# Designing a minibinder against a Sphingobium cytochrome c

Target, cytochrome c from Sphingobium (possibly a single domain): MKNIALVAICLPLILTACQKHSAHAGGTEVRSGVLHEAMKDVVAPQAQILWDVSNRGMNDEGAPDGSRLTDEDWAKIIAAGASLEAKATELAETKKIVVARPGETIQDQENPGASTPQQVQAFIDKDPESFSAMAQALAQSGKEFSEAAKQRDAVKLAALSGALDQVCEDCHLRYWYPQQATPQ

Starting 70-residue binder: GLEDVLKDPRYYERYQEMLDRLEERGKPELKESLYDYLVRRFPNADRLSDDEIDDIFRRARWRFVYPFFI

This is the structural model for those sequences.
């Protein structure tokens, strides 16, 4: 009885290694996964779709022109916005963010001015509410992209594309590149 | 256009650095996305101040290079 309820809550009962080390390591495995992997596998690819498709909706004079976007393009924005919203919401609601798995490296960790995984972890752990608020801002951006695309609103799409730059920069400067926090 | 902006060594070096980093990180397919972004921002480059050009390149770096730095 107890095992089915406990396993149905998906405390990884594939009895193998999953059960053995979770509790002792302080619950390093959260439901939402690992931040490095979320950024690499979901957030970055979806943001790139949003930027690339939004850029196709700009004419050669640099002005928004929705007639340049196909039905498939609008559908890509809707889907990418929804994926970004879902992953960012998951991150915002994660009680304990795990930045990287043991042994995982992150980009630029050896470069001056960039954070190691341990430094990113420490920055988030000091103020998890600020991290959650930044993740909520990212989720809101994804939602607004999807809504604008459902309305085929190329002007709003362009504005959202520029706002996404700031959302990404603010979070990255705070946690990964704190010594570059003096913008141009 | 962009070709005129790239005559300035400051902007040429920044552009080449971004291309090099995309190659280094195994994302050469984003070089075309980077070019397409920049060319659409400079239809009349002579109307832009150095600060405006700097901002365009800073945003490009965040869009195409830094999202893969995690």
């Amino acid at each position: 009885m107890k095992n089915i309820a406990l396993v149905a809550i998906c405390l990884p009962l594939i009895l193998t290694a999953c059960q053995k080390h979770s509790a002792h390591a302080g619950g390093t495995e959260v439901r939402s996964g690992v931040l490095h992997e979320a950024m690499k596998d979901v957030v970055a690819p979806q943001a790139q779709i949003l930027w690339d498709v939004s850029n196709r909706g700009m004419n050669d004079e640099g002005a928004p022109d929705g007639s340049r976007l196909t039905d498939e393009d609008w559908a890509k924005i809707i889907a990418a916005g929804a994926s970004l919203e879902a992953k960012a919401t998951e991150l915002a609601e994660t009680k304990k963010i795990v930045v990287a798995r043991p042994g995982e490296t992150i980009q630029d960790q050896e470069n001056p001015g960039a954070s190691t995984p341990q430094q990113v972890q420490a920055f988030i752990d000091k103020d998890p509410e600020s991290f959650s608020a930044m993740a909520q801002a990212l989720a809101q951006s994804g939602k607004e992209f999807s809504e604008a695309a459902k309305q085929r609103d190329a002007v709003k799409l362009a504005a959202l594309s520029g706002a996404l730059d700031q959302v990404c920069e603010d979070c990255h400067l705070r946690y990964w590149y704190p010594q570059q926090a003096t913008p141009q | 256009g962009l070709e005129d902006v790239l005559k300035d060594p400051r902007y040429y070096e920044r552009y080449q650095e971004m291309l090099d980093r995309l190659e280094e990180r195994g994302k050469p397919e984003l070089k075309e996305s980077l070019y397409d972004y920049l060319v659409r921002r400079f239809p009349n480059a002579d109307r832009l101040s150095d600060d405006e050009i700097d901002d365009i390149f800073r945003r490009a770096r965040w869009r195409f290079v830094y999202p893969f730095f995690i």

The site spanned helical target residues, including W51, D52, D165, E169 and H172, and loops around E61 and Q107. The binder met it mainly through its third and fourth helices. All structures and binding outcomes here are computed predictions, not assay results.

Each step substituted binder residues in the current lead, initially the starting design, and was compared with that lead.

## Step 1: P43→A / P67→L / I70→V

This variant was predicted to bind better and became the current lead. L67 kept proline's contact with target W51 and added C168 and H172, while A43 still rested against target E61. V70 lost isoleucine's contacts in this model and only grazed target Q107. Removing two helical prolines may have helped, but no substitution was tested alone.

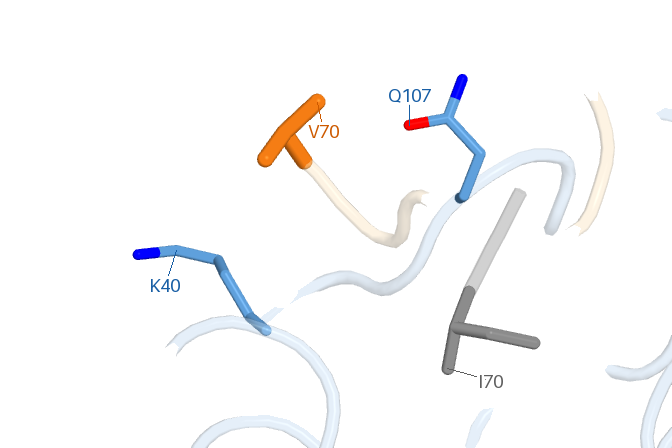
I70→V near target K40 and Q107, with the old binder overlaid on the new pose; old side chains are gray, new ones orange and target residues blue. Each close-up shows one of several predicted models, with close polar atoms joined by dashes; the discussion ignores those that don't recur across predictions.

## Step 2: R63→K / Y66→R

The pair underperformed badly in silico and could not be docked with confidence. R63 had lain against target W51, hydrogen-bonded to S161 and formed a salt bridge with D165; Y66 had contacted target Y177 and Q180. Lysine keeps arginine's charge but lacks its flat, multi-donor head, although either substitution could have been responsible.

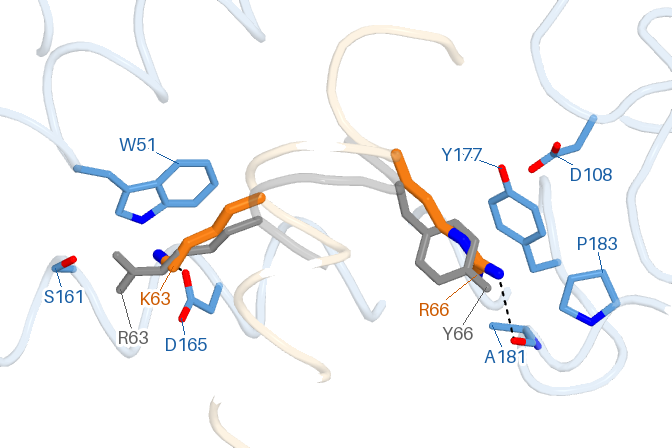
R63→K / Y66→R with target W51, S161, D165 and Y177.

## Step 3: N44→Y / R58→A

Predicted binding was far worse, with no reliable placement on the target. Binder N44 had hydrogen-bonded to the backbone of target E61, and R58 had paired with target E169. Their separate effects were unresolved.

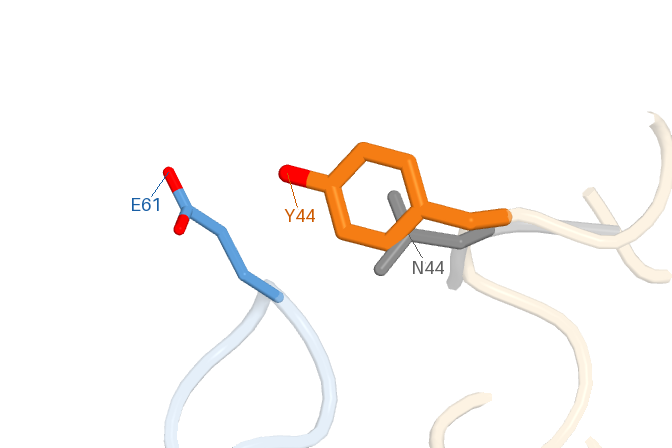
N44→Y beside target E61.

## Step 4: R59→F / F64→I

This design was predicted to bind much worse, and its pose was uncertain. Binder F64 had only brushed target Q48, whereas R59 had formed a salt bridge with target D165. Putting a nonpolar ring beside that carboxylate was a plausible, unisolated cause.

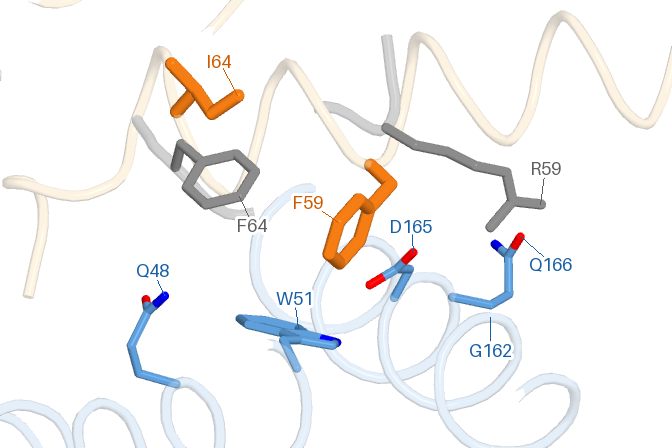
R59→F / F64→I with target Q48, W51 and D165.

## Step 5: Y37→F / Y66→L

These substitutions outperformed the current lead in silico and were carried forward. Binder position 37 hardly met target N55 with either ring. L66 retained packing against target Y177 and traded tyrosine's hydrogen bond to Q180 for a backbone bond to Q107. Binder R25 also gained a hydrogen bond to that glutamine. The bond to Q180 therefore appeared dispensable.

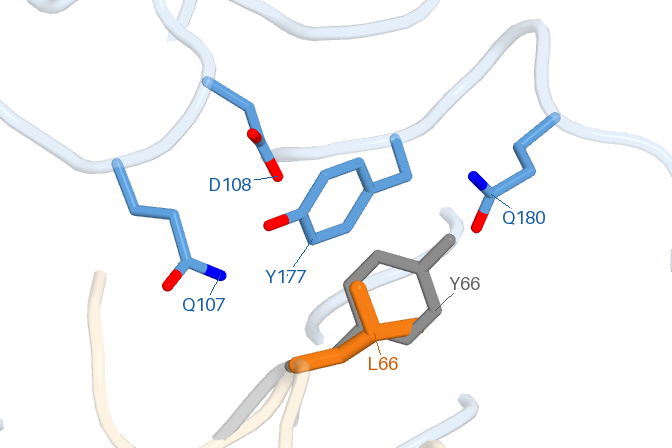
Y66→L among target Q107, D108, Y177 and Q180.

## Step 6: F68→L

Predicted binding was essentially unchanged, so the current lead stayed. Leucine gave up the ring's packing on target A44 and Q48 but made a backbone hydrogen bond to Q107. Binder F69 picked up target M39, K40 and H172, while V70 lost a contact it had by then made with target W176. The gains and losses apparently cancelled.

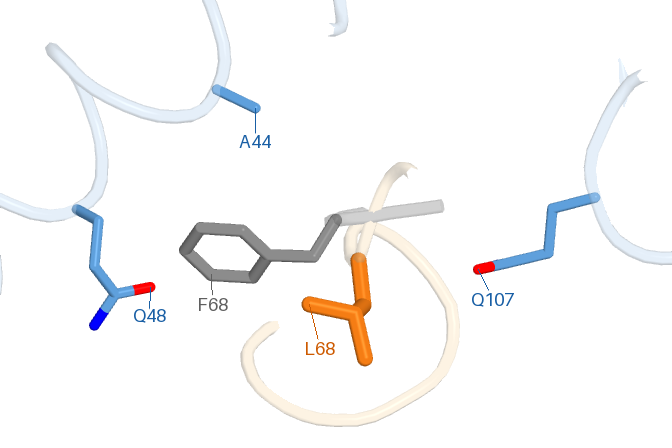
F68→L with target A44, Q48 and Q107.

## Step 7: W62→R

Arginine underperformed in silico and was dropped. Tryptophan had covered target E169, H172, L173 and Y177. Arginine formed salt bridges with target D165 and E169 but left the other three, and binder R58 and R59 lost their own bridges. It probably competed for acids already paired while sacrificing broad packing.

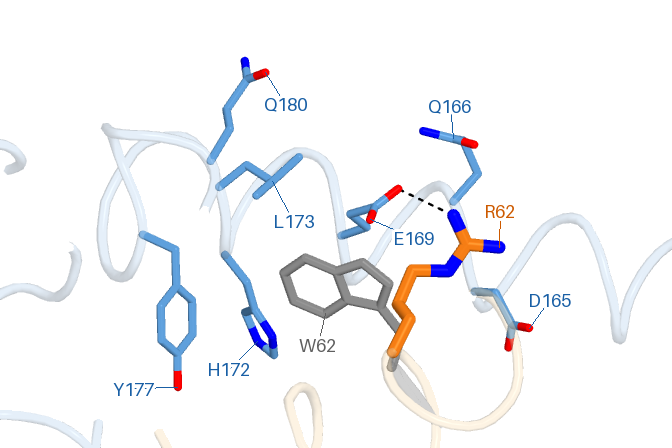
W62→R with target D165, E169, H172, L173 and Y177.

## Step 8: W62→N / R63→N

The double asparagine was predicted to bind far worse. N62 contacted only target E169. N63 still touched target W51 and hydrogen-bonded to D165, but the salt bridge and the bond to S161 disappeared. Short, neutral amides seemingly could not replace the large ring and the charge.

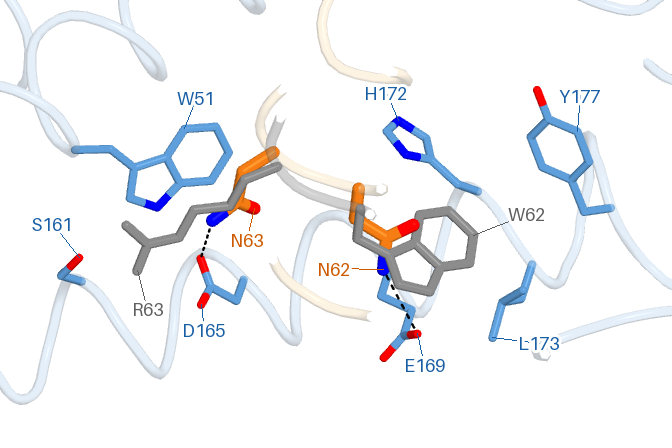
W62→N / R63→N with target W51, D165, E169 and H172.

## Step 9: R58→W

Tryptophan here was predicted to bind worse. It merely skimmed target E169 and Q180, forfeiting the salt bridge to E169. Binder R59 switched its bridge from target D165 to E169, so the bulky ring may have disturbed neighboring pairings while adding little packing.

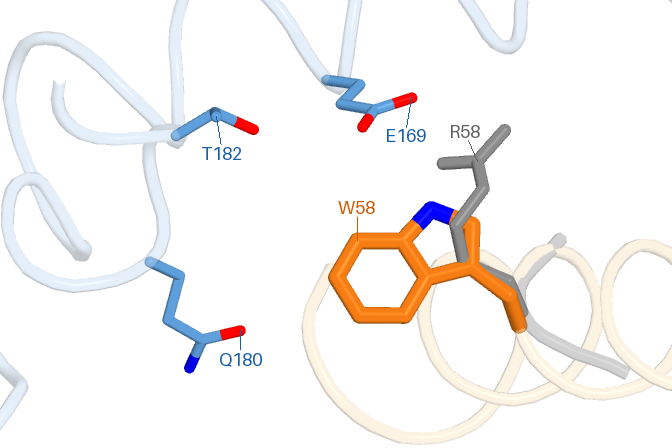
R58→W near target E169, Q180 and T182.

## Step 10: R58→Q

Glutamine performed about as well as the current lead in silico and was not adopted. It made no lasting target contact, while binder R59 gained packing on target D165. The salt bridge from position 58 thus looked optional.

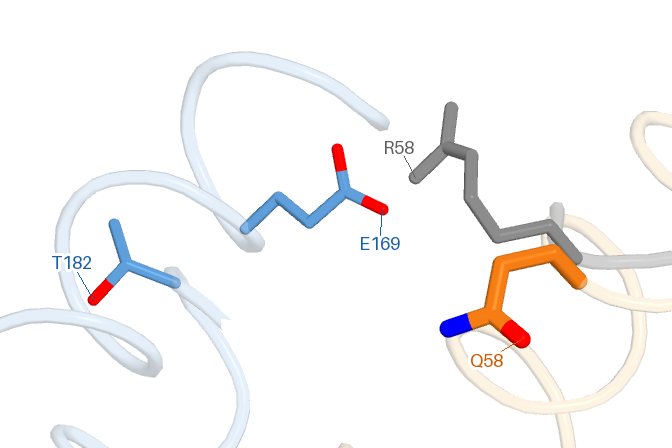
R58→Q near target E169 and T182.

## Step 11: S33→D

The aspartate variant underperformed in silico. Serine's hydrogen bond to target D52 vanished, as did the backbone bond from binder D36 to target N55. Aspartate cannot ordinarily replace a hydroxyl donor and would likely repel the nearby acid.

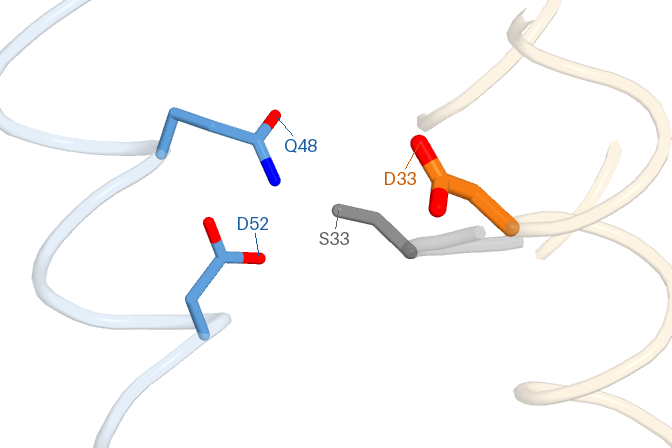
S33→D facing target Q48 and D52.

## Step 12: R58→T

With threonine, the binder was predicted to bind worse. Like glutamine, it lost the bridge to target E169 while binder R59 gained packing on target D165, so contacts did not explain the difference. Threonine's β-branched side chain may have suited the fourth helix less well.

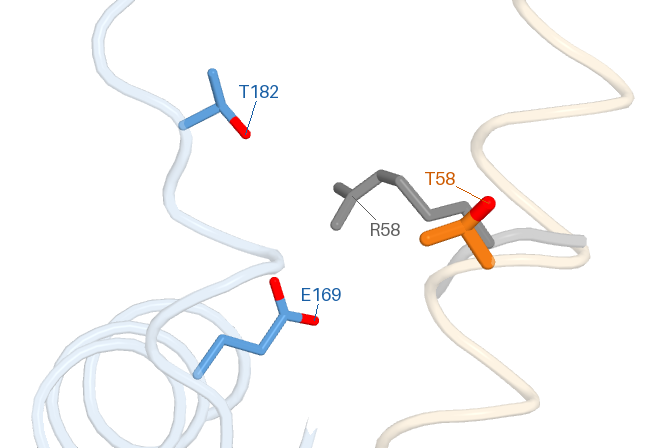
R58→T near target E169 and T182.

## Step 13: S33→A / R61→K

This combination also underperformed in silico. Alanine could not hydrogen-bond to target D52, and the link from binder D36 to target N55 broke again. K61 lost only a glancing contact with target Q180. Together with step 11, this pointed to the serine hydroxyl, though the lysine may have contributed.

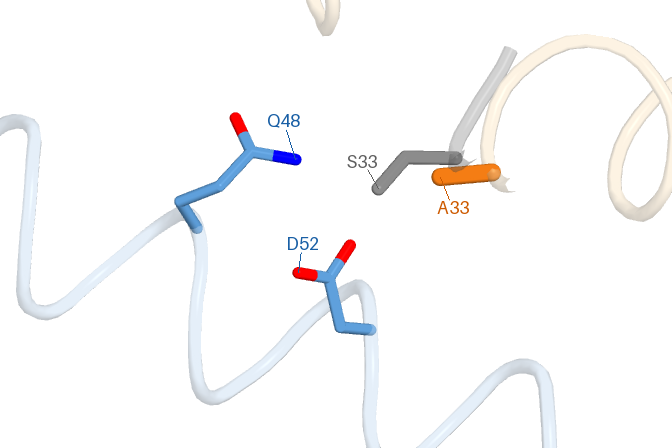
S33→A facing target Q48 and D52.

## Step 14: N44→R / F64→Y

The pair was predicted to bind better and became the current lead. Binder N44 had by now only a faint contact with target E61, which arginine turned into a salt bridge. Y64 settled against target Q48, which phenylalanine had just grazed. Either change could have supplied the gain.

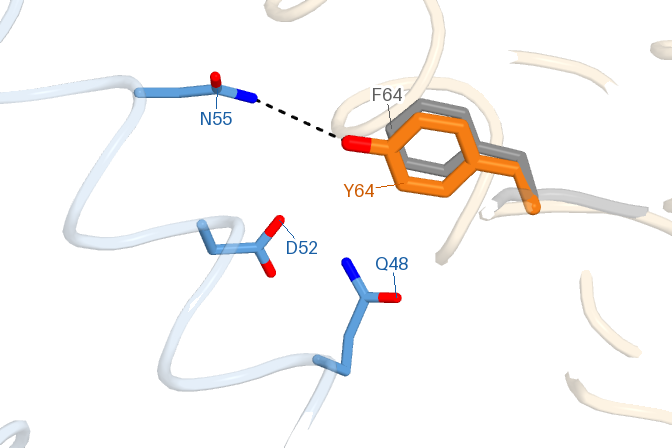
F64→Y with target Q48, D52 and N55.

## Step 15: R41→Q

Glutamine outperformed arginine in silico and was kept. R41 had hydrogen-bonded to target N55 and leaned on M58, whereas Q41 had no persistent partner. The contacts did not account for the improvement.

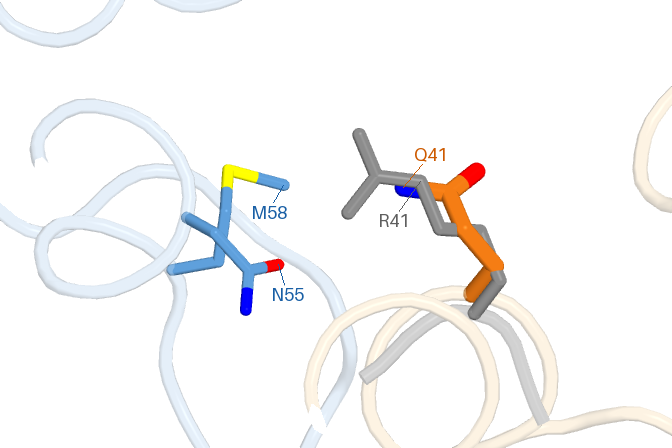
R41→Q near target N55 and M58.

## Step 16: A43→V / R63→M

These substitutions were predicted to bind much worse and were discarded. M63 preserved packing on target W51 and D165 but lost the salt bridge and the hydrogen bond to S161. V43 added target D60, and binder Y64 gained a hydrogen bond to target D52. The lost polar contacts were the likelier cause, though valine was not cleared.

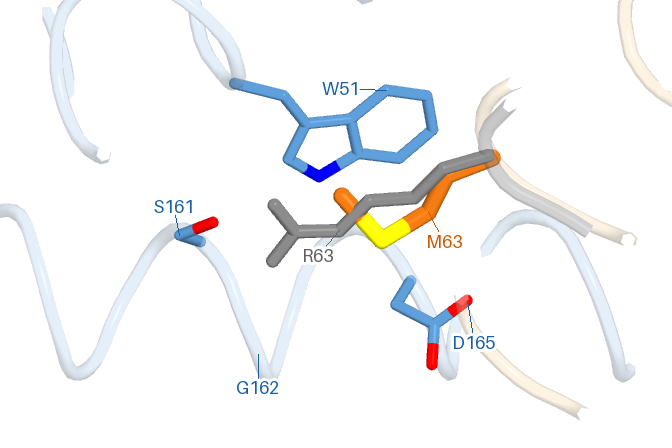
R63→M with target W51, S161, G162 and D165.

## The final design

The best design came from step 15 and carried Y37→F / R41→Q / P43→A / N44→R / F64→Y / Y66→L / P67→L / I70→V. It was predicted to bind far better than the start, with a confidently modelled interface.

Final sequence: GLEDVLKDPRYYERYQEMLDRLEERGKPELKESLYDFLVRQFARADRLSDDEIDDIFRRARWRYVLLFFV

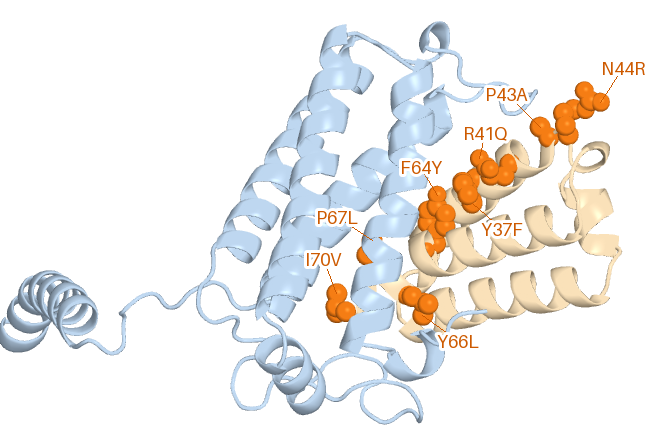
The final complex, with the target pale blue, the binder pale orange and substituted side chains as orange spheres.

## What this target wants

The predictions favored a large aromatic at binder position 62, covering target E169, H172, L173 and Y177, and arginine at 63, contacting target W51, S161 and D165. Every variant replacing R63 fared far worse, though always with a second substitution.

Around this core, they favored a small hydroxyl at binder 33 for target D52, and arginines at 44 and 59 for target E61 and D165, although neither arginine was tested alone. In the final model, nonpolar L67 met target A44 and W51. Binder F69 and V70 made backbone hydrogen bonds to target Q107 and H36, and binder R25 paired with target D108.

The predictions preferred glutamine to arginine at binder 41 and accepted either at 58. They argued against tryptophan or threonine at 58, an acid at 33, and trading the packing of W62 for extra salt bridges.